Recognizing a helical surface on a bacterial FAS1 domain

A protein surface built from helices poses a mixed chemical problem when small hydrocarbon side chains lie among charged and polar ones. A partner has to fit the valines, alanines and leucine while accommodating neighbouring lysines, aspartates and a glutamine that are already well served by water. The target here, a bacterial FAS1 domain-containing protein, presents such a surface to a 93-residue minibinder. All the structures and effects described are predictions from a model, and none has been tested by experiment.

Target sequence: MKKTLIALALTAGATFSAMAQDIVDTAVKAGNFKTLVAAVQAAGLVDTLKGPGPFTVFAPTDEAFAKIPKATLDGLLADKAALTKVLTYHVVPGKVMASDVKAGKVKTVQGQELTVSTSMGVMVDQSKVIATDVAASNGVIHAIDTVLMPK

Starting binder: ESLRERRIRREAIRLIRRVLREEGQPSDVDIYYRWMRDSRGNRVLMIGVDRDDVPLYEAGLRAEELQRRYGVSIVIINYSGFDYEGYYRDEER

Backbone model:
């Protein structure tokens, strides 16, 4: 099986560790955010997320996207306006490291708030954070197991 | 699929295969496509490349030119677990 087992082992390639990678390039290199990257590109948000930030991105894995019913995912990927609202709901202004995460409400770039809970591991809305503090030059990525949907 | 849509689709898929070849990647991978509409009625060409770790970023950048030229949206997916039910397989290699 060629499926990745989500080995977010960040083995440093020391000879090239000086290359600053923004959130988009970091997600590409990780290899388990291919649907998210395609979605960001379809929404026209690549340049925004390569901007100075800082940003915190709750990044659904490809497995997280696979939980979405097919017709919903196809329709979302084909609809730039709707897709932009969903994607910006995954983005929080500022650099929020796992150690800074507190239970409560956090406002997204889309405008609505995420509900953070910490009693059963870190949750944002109904999504479980499955890896934290994936560093990028313009922010931080936290991997989540379910796509966040704004209300 | 209209004659115009077939031309656009063939051009887009040939572009993807060309970019793969230029990057030293196998270009004979399975590619799937589907025409859809967004909520405003605009035509959207969905293209799936059924292969893990295929570098599609350059293909995506070049596809933006086709989008502007033809007034359509093009969405490229390279996630091998994607469900291609309702898509058609490209028969040109």
């Amino acid at each position: 099986m060629k499926k990745t087992l989500i080995a977010l082992a960040l083995t440093a390639g020391a000879t090239f560790s000086a290359m600053a990678q923004d959130i988009v390039d970091t997600a590409v290199k990780a290899g388990n955010f291919k649907t998210l990257v395609a979605a960001v590109q379809a929404a026209g948000l690549v340049d925004t997320l390569k901007g100075p930030g800082p940003f915190t991105v709750f990044a659904p894995t490809d497995e997280a996207f696979a939980k979405i019913p097919k017709a919903t995912l196809d329709g979302l990927l084909a609809d730039k306006a709707a897709l932009t609202k969903v994607l910006t709901y995954h983005v929080v202004p500022g650099k929020v490291m796992a150690s800074d995460v507190k239970a409560g409400k956090v406002k997204t770039v889309q405008g609505q708030e995420l509900t953070v809970s910490t009693s059963m591991g870190v949750m944002v809305d109904q999504s479980k954070v499955i890896a934290t503090d994936v560093a990028a030059s313009n922010g931080v990525i936290h991997a989540i197991d379910t796509v966040l949907m704004p209300k | 699929e209209s004659l115009r849509e077939r031309r656009i689709r063939r051009e887009a898929i040939r572009l993807i295969r060309r970019v793969l070849r230029e990057e030293g990647q196998p270009s004979d991978v399975d590619i799937y496509y589907r025409w859809m509409r967004d909520s405003r009625g605009n035509r959207v060409l969905m293209i799936g490349v059924d292969r893990d770790d295929v570098p599609l970023y350059e293909a995506g950048l070049r596809a933006e030119e086709l989008q502007r030229r033809y007034g359509v949206s093009i969405v490229i997916i390279n996630y091998s677990g994607f469900d291609y039910e309702g898509y058609y397989r490209d028969e040109e290699r």

At the start, the binder's strands lay M36, V44 and M46 against target A78 and its neighbours, and V75 against target A42. Binder Y57, on the second helix, meets target V46, while binder R34 pairs with target D74. Every replacement is made in the binder, and each trial is compared with the template, the best design up to that point.

Trial 1 combines two loop replacements, P55->D and Y79->E. The proline has no steady partner, and the tyrosine rests against target K34 and D62. The modelled interaction gets stronger, and both enter the template. E79 forms a salt bridge with target K70, D55 grazes target V28, and binder Y57 gains target V28 and V37, although binder R34 loses its salt bridge. Either the new charge pair or the shifted packing could be responsible.

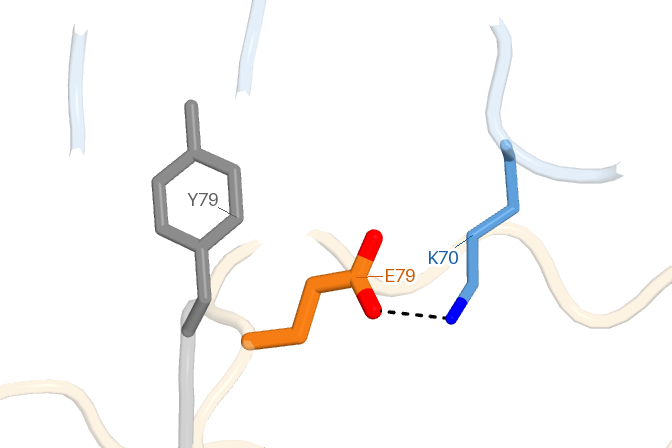
Y79->E beside target K70, with the old binder laid onto the new pose, the old side chain gray, the new one orange and the target's residues blue. In every panel, a dashed line is a polar contact in that particular model; a bond that most other predictions lack is treated as absent in the text.

Trial 2 makes S39->N and E79->Q, altering a loop serine that hydrogen-bonds to target D79 and the glutamate paired with target K70. Predicted binding is greatly reduced. The variant cannot be placed reliably on the target, so the cost of enlarging the serine cannot be separated from that of removing the charge.

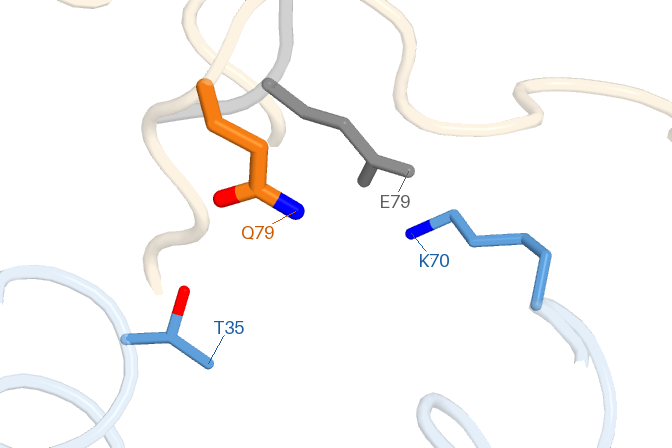
E79->Q with target T35 and K70, the variant laid onto the template's pose.

Trial 3 tests D38->N alone, at a first-strand position that only brushes target A78 and D79. The result is a far poorer predicted binder, with no dependable binding arrangement. Such marginal contacts do not explain so large a response to exchanging a carboxylate for an amide.

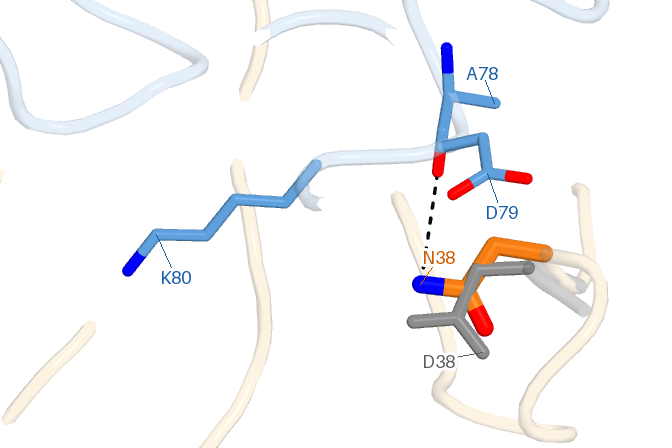
D38->N near target A78, D79 and K80.

Trial 4 pairs D38->Y, at the same peripheral position, with V75->M on the third strand, where valine touches target A42 and L77. The combination is computed to be strongly unfavorable, and the model finds no convincing complex. Both side chains grow, so crowding is plausible, but loss of the aspartate could also account for it.

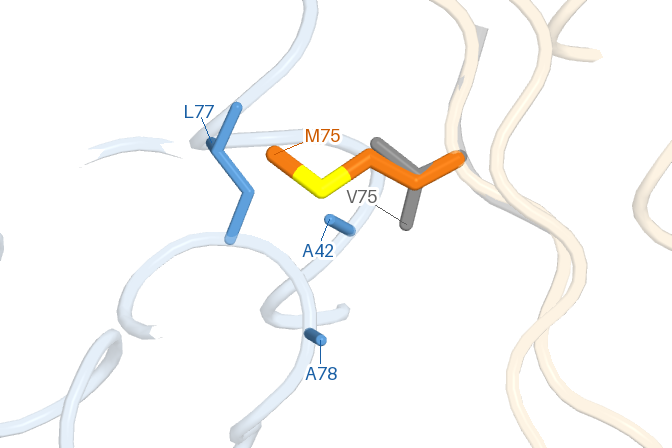
V75->M with target A42, L77 and A78, the variant superimposed on the template's pose.

Trial 5 joins D38->N to L61->E. The aspartate skims target A78 and D79, and the leucine, on the second helix, just reaches target Q41. Predicted binding is essentially unchanged, and the template stays. N38 remains peripheral, while E61 hydrogen-bonds to target Q41. Since D38->N alone is very costly, the glutamate appears to compensate, probably because it can accept a hydrogen bond from the glutamine amide as leucine cannot.

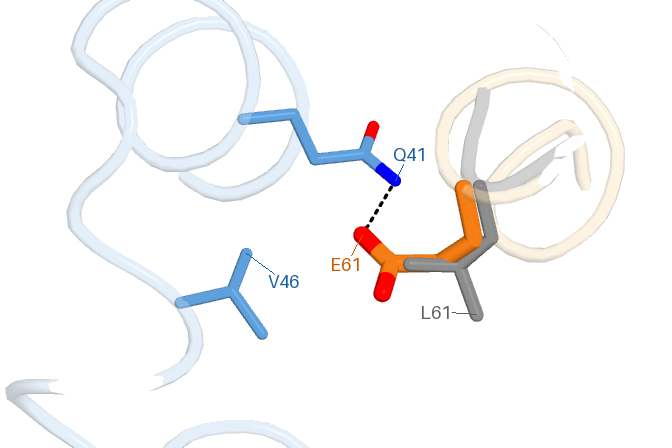
L61->E beside target Q41 and V46.

Trial 6 couples D38->N with D55->E, lengthening a loop residue in glancing contact with target V28. The modelled interaction gets weaker. This happens although E55 forms a salt bridge with target K34 and binder Y87 meets target K70. The loss is smaller than with D38->N alone, so the longer acid need not be at fault.

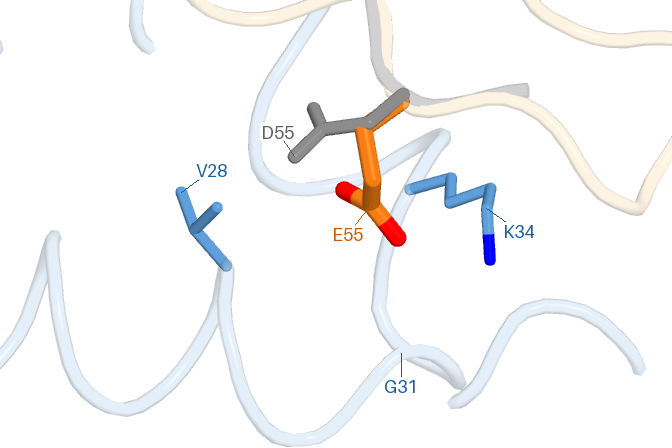
D55->E with target V28, G31 and K34.

Trial 7 makes G48->A, at a second-strand glycine without steady target contact, together with L61->E, at the leucine bordering target Q41. Predicted binding is improved, and both replacements are carried forward. E61 again hydrogen-bonds to target Q41, and binder Y87 gains contact with target K70. A48 stays clear of the target but may stiffen its strand. The result fits the apparent benefit of E61 in trial 5, though the share of each replacement is unknown.

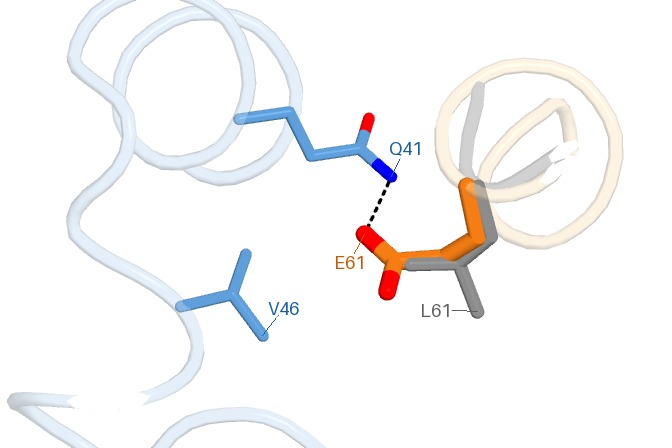
L61->E and the target residues Q41 and V46.

Trial 8 introduces D55->V and G60->H, at positions lightly touching target V28 and Q41, respectively. The variant is a much poorer predicted binder. V55 makes no more contact than the aspartate did, and H60, on the second helix, lies against target Q41. An exposed hydrophobic group or crowding around the glutamine might be costly, but the contacts establish neither.

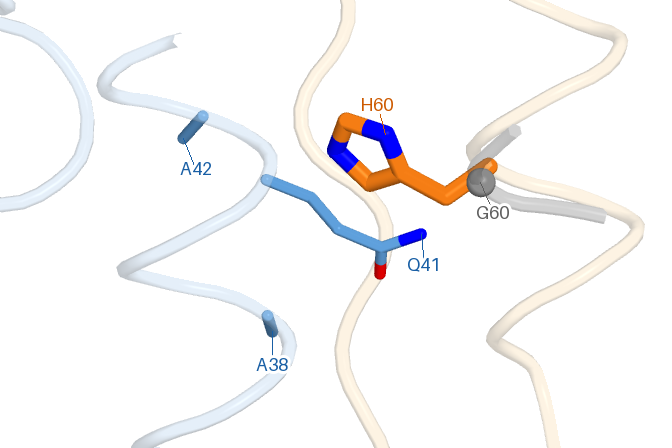
G60->H near target A38, Q41 and A42.

Trial 9 uses V44->A to shorten a second-strand residue resting on target A78. Predicted binding is reduced. The alanine still meets target A78, but binder V75 loses target A42, binder I77 loses target L77, and binder D38 approaches the like charge of target D79. The valine's bulk may hold the sheet in a position that suits these other residues.

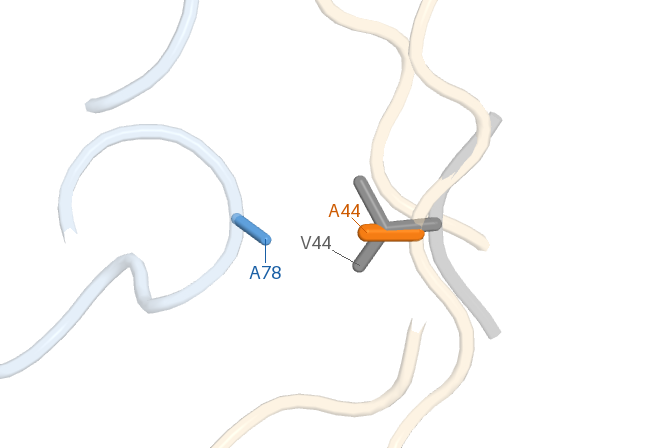
V44->A against target A78.

Trial 10 combines M36->I and Y87->R. The first-strand methionine covers target D74 and A78, while the loop tyrosine touches target K70 and hydrogen-bonds to target D74. The modelled interaction gets much weaker. I36 keeps only target A78, R87 finds no steady partner, and binder M46 loses target L77. A restored salt bridge between binder R34 and target D74 apparently cannot make up for these losses.

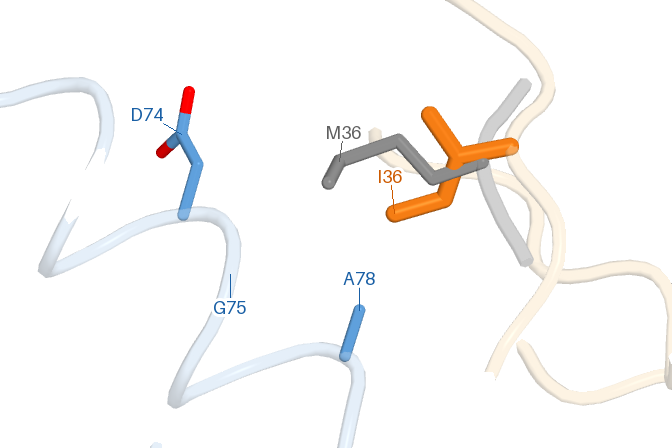
M36->I with target D74, G75 and A78.

Trial 11 makes M46->Y and V75->T. The second-strand methionine spans target D74, L77 and A78, and the valine meets target A42 and L77. The pair is computed to be highly unfavorable. Both new hydroxyls nevertheless form hydrogen bonds, Y46 to target D74 and T75 to the backbone of target L77. Position 75 loses target A42, however, and neighbouring contacts loosen, suggesting that the bonds do not repay the disturbed fit and the cost of shedding water.

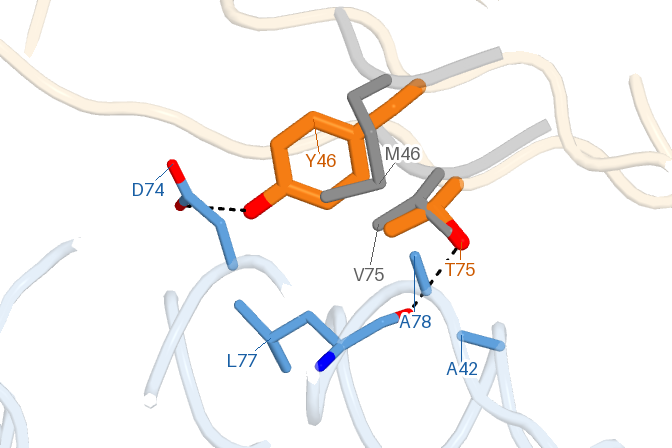
M46->Y and V75->T with target A42, D74, L77 and A78.

Trial 12 exchanges two tyrosines through Y57->D and Y87->H. Y57 lies among target V24, V28, V37 and Q41, and Y87 contacts target K70 and D74. Predicted binding is sharply reduced, and no trustworthy placement emerges. A short, charged aspartate would be a poor cover for a cluster of valines, although the histidine may contribute to the loss.

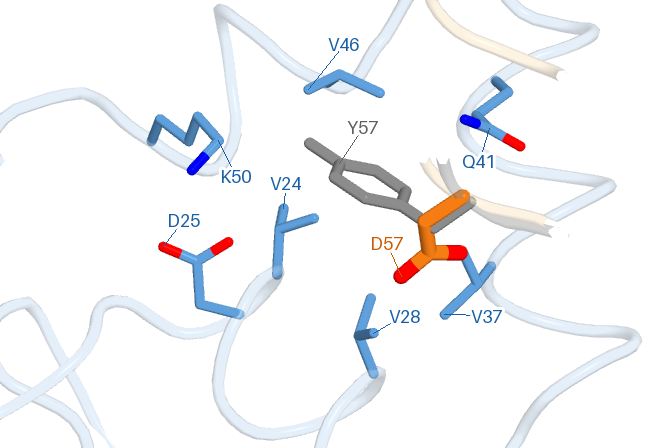
Y57->D among target residues including V24, V28, V37 and Q41, the variant laid onto the template's pose.

Trial 13 tests F82->E, at a loop position that has no lasting target contact in the template. The variant is a better predicted binder and becomes the template. E82 has no steady partner either, and binder D52 and Y87 lose contact with target K34 and K70, respectively, so the interface does not explain the gain. A glutamate may simply suit a water-facing loop better than an aromatic ring does.

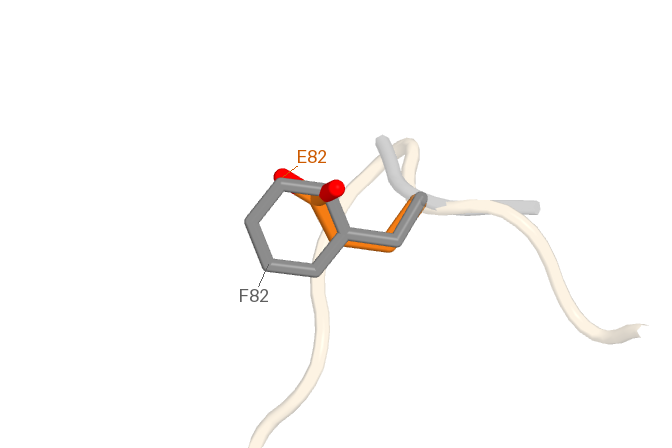
F82->E, with no target residue near enough to be drawn.

Trial 14 brings together M46->K, at the methionine over target D74, L77 and A78, and Y57->Q, at the tyrosine on the target's valine cluster. The modelled interaction gets far weaker, leaving the binder's position uncertain. The likely cause is polar groups facing hydrocarbon at both patches, though neither replacement is tested alone.

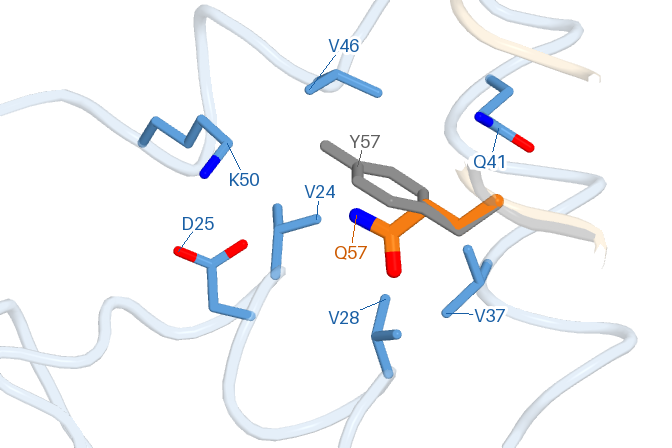
Y57->Q among target residues including V24, V28, V37 and Q41, the variant superimposed on the template's pose.

Trial 15 applies M46->R to the same methionine and adds Y87->F, at the tyrosine hydrogen-bonded to target D74. The change is computed to be unfavorable. R46 forms a salt bridge with target D74, but it also comes near the positive charge of target K70 and gives up the packing against target L77 and A78. F87, lacking the hydroxyl, hardly reaches target D74. The new charge pair seems to be worth less than the lost packing and hydrogen bond.

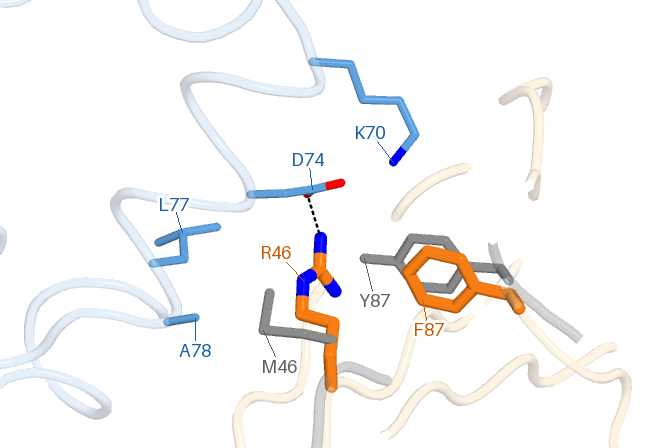
M46->R and Y87->F with target K70, D74, L77 and A78.

Trial 16 makes E61->D and N78->R. The glutamate hydrogen-bonds to target Q41 and leans on target V46, while the third-strand asparagine touches target K34. This is a poorer predicted binder. R78 keeps target K34 and adds a salt bridge to target D62, but D61 retains only a faint contact with target Q41. Aspartate is probably too short here, although placing arginine beside a lysine may also carry a cost.

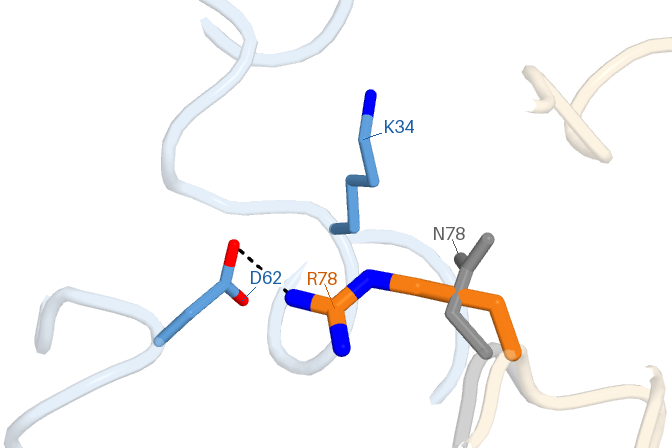
N78->R with target K34 and D62.

Trial 17 makes E79->Y, returning the starting tyrosine to the position salt-bridged to target K70. Predicted binding is about the same, and the template keeps its glutamate. Y79 lies against target K70 without a charge pair. The salt bridge therefore appears dispensable in this setting, which cautions against crediting it with the gain in trial 1.

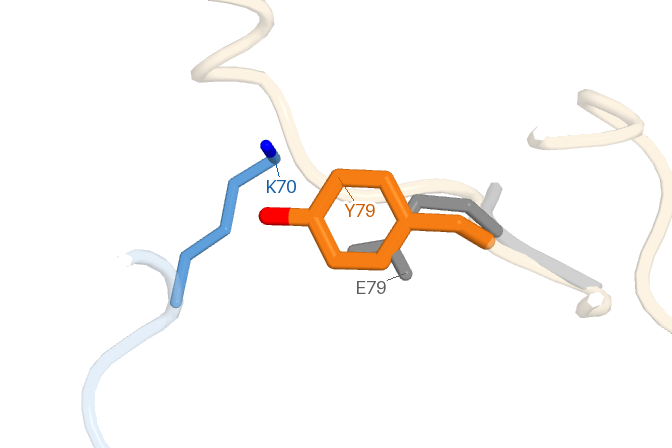
E79->Y beside target K70.

The best design overall is the one from trial 13, carrying G48->A, P55->D, L61->E, Y79->E and F82->E. It is a far better predicted binder than the starting design, and its interface is modelled with confidence.

Final binder: ESLRERRIRREAIRLIRRVLREEGQPSDVDIYYRWMRDSRGNRVLMIAVDRDDVDLYEAGERAEELQRRYGVSIVIINESGEDYEGYYRDEER

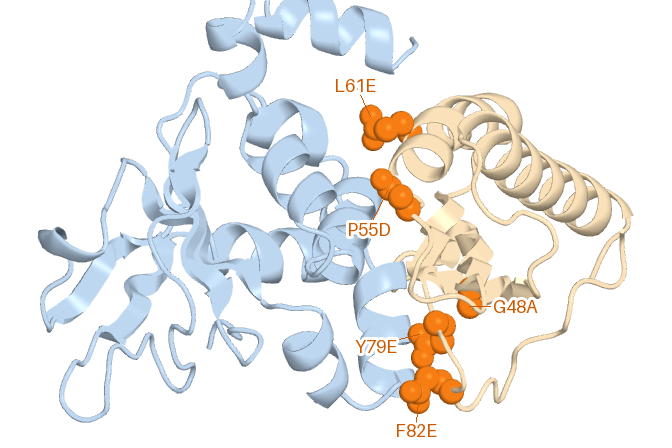
The whole final complex, with the target pale blue, the binder pale orange and the side chains that differ from the start shown as orange spheres.

The predictions favor a binder that covers both hydrophobic regions of this target. Binder M36, V44, M46 and V75 supply nonpolar side chains around target L77, A78 and A42, and the aromatic ring of binder Y57 covers target V24, V28 and V37. Around these, the favored polar groups are a glutamate at binder position 61 for target Q41, a tyrosine at 87 for target D74 and a serine at 39 for target D79. Binder position 79 meets target K70 about equally well with glutamate or tyrosine. Many of these preferences are inferred from paired replacements, whereas single replacements support binder V44, D38 and E82, the last two for reasons the contacts do not reveal.

The predictions argue against shrinking the binder's hydrophobic contact residues or making them polar, against shortening E61, and against neutralizing D38. On this surface, an added hydrogen bond or salt bridge is not expected to help when it comes at the expense of existing packing.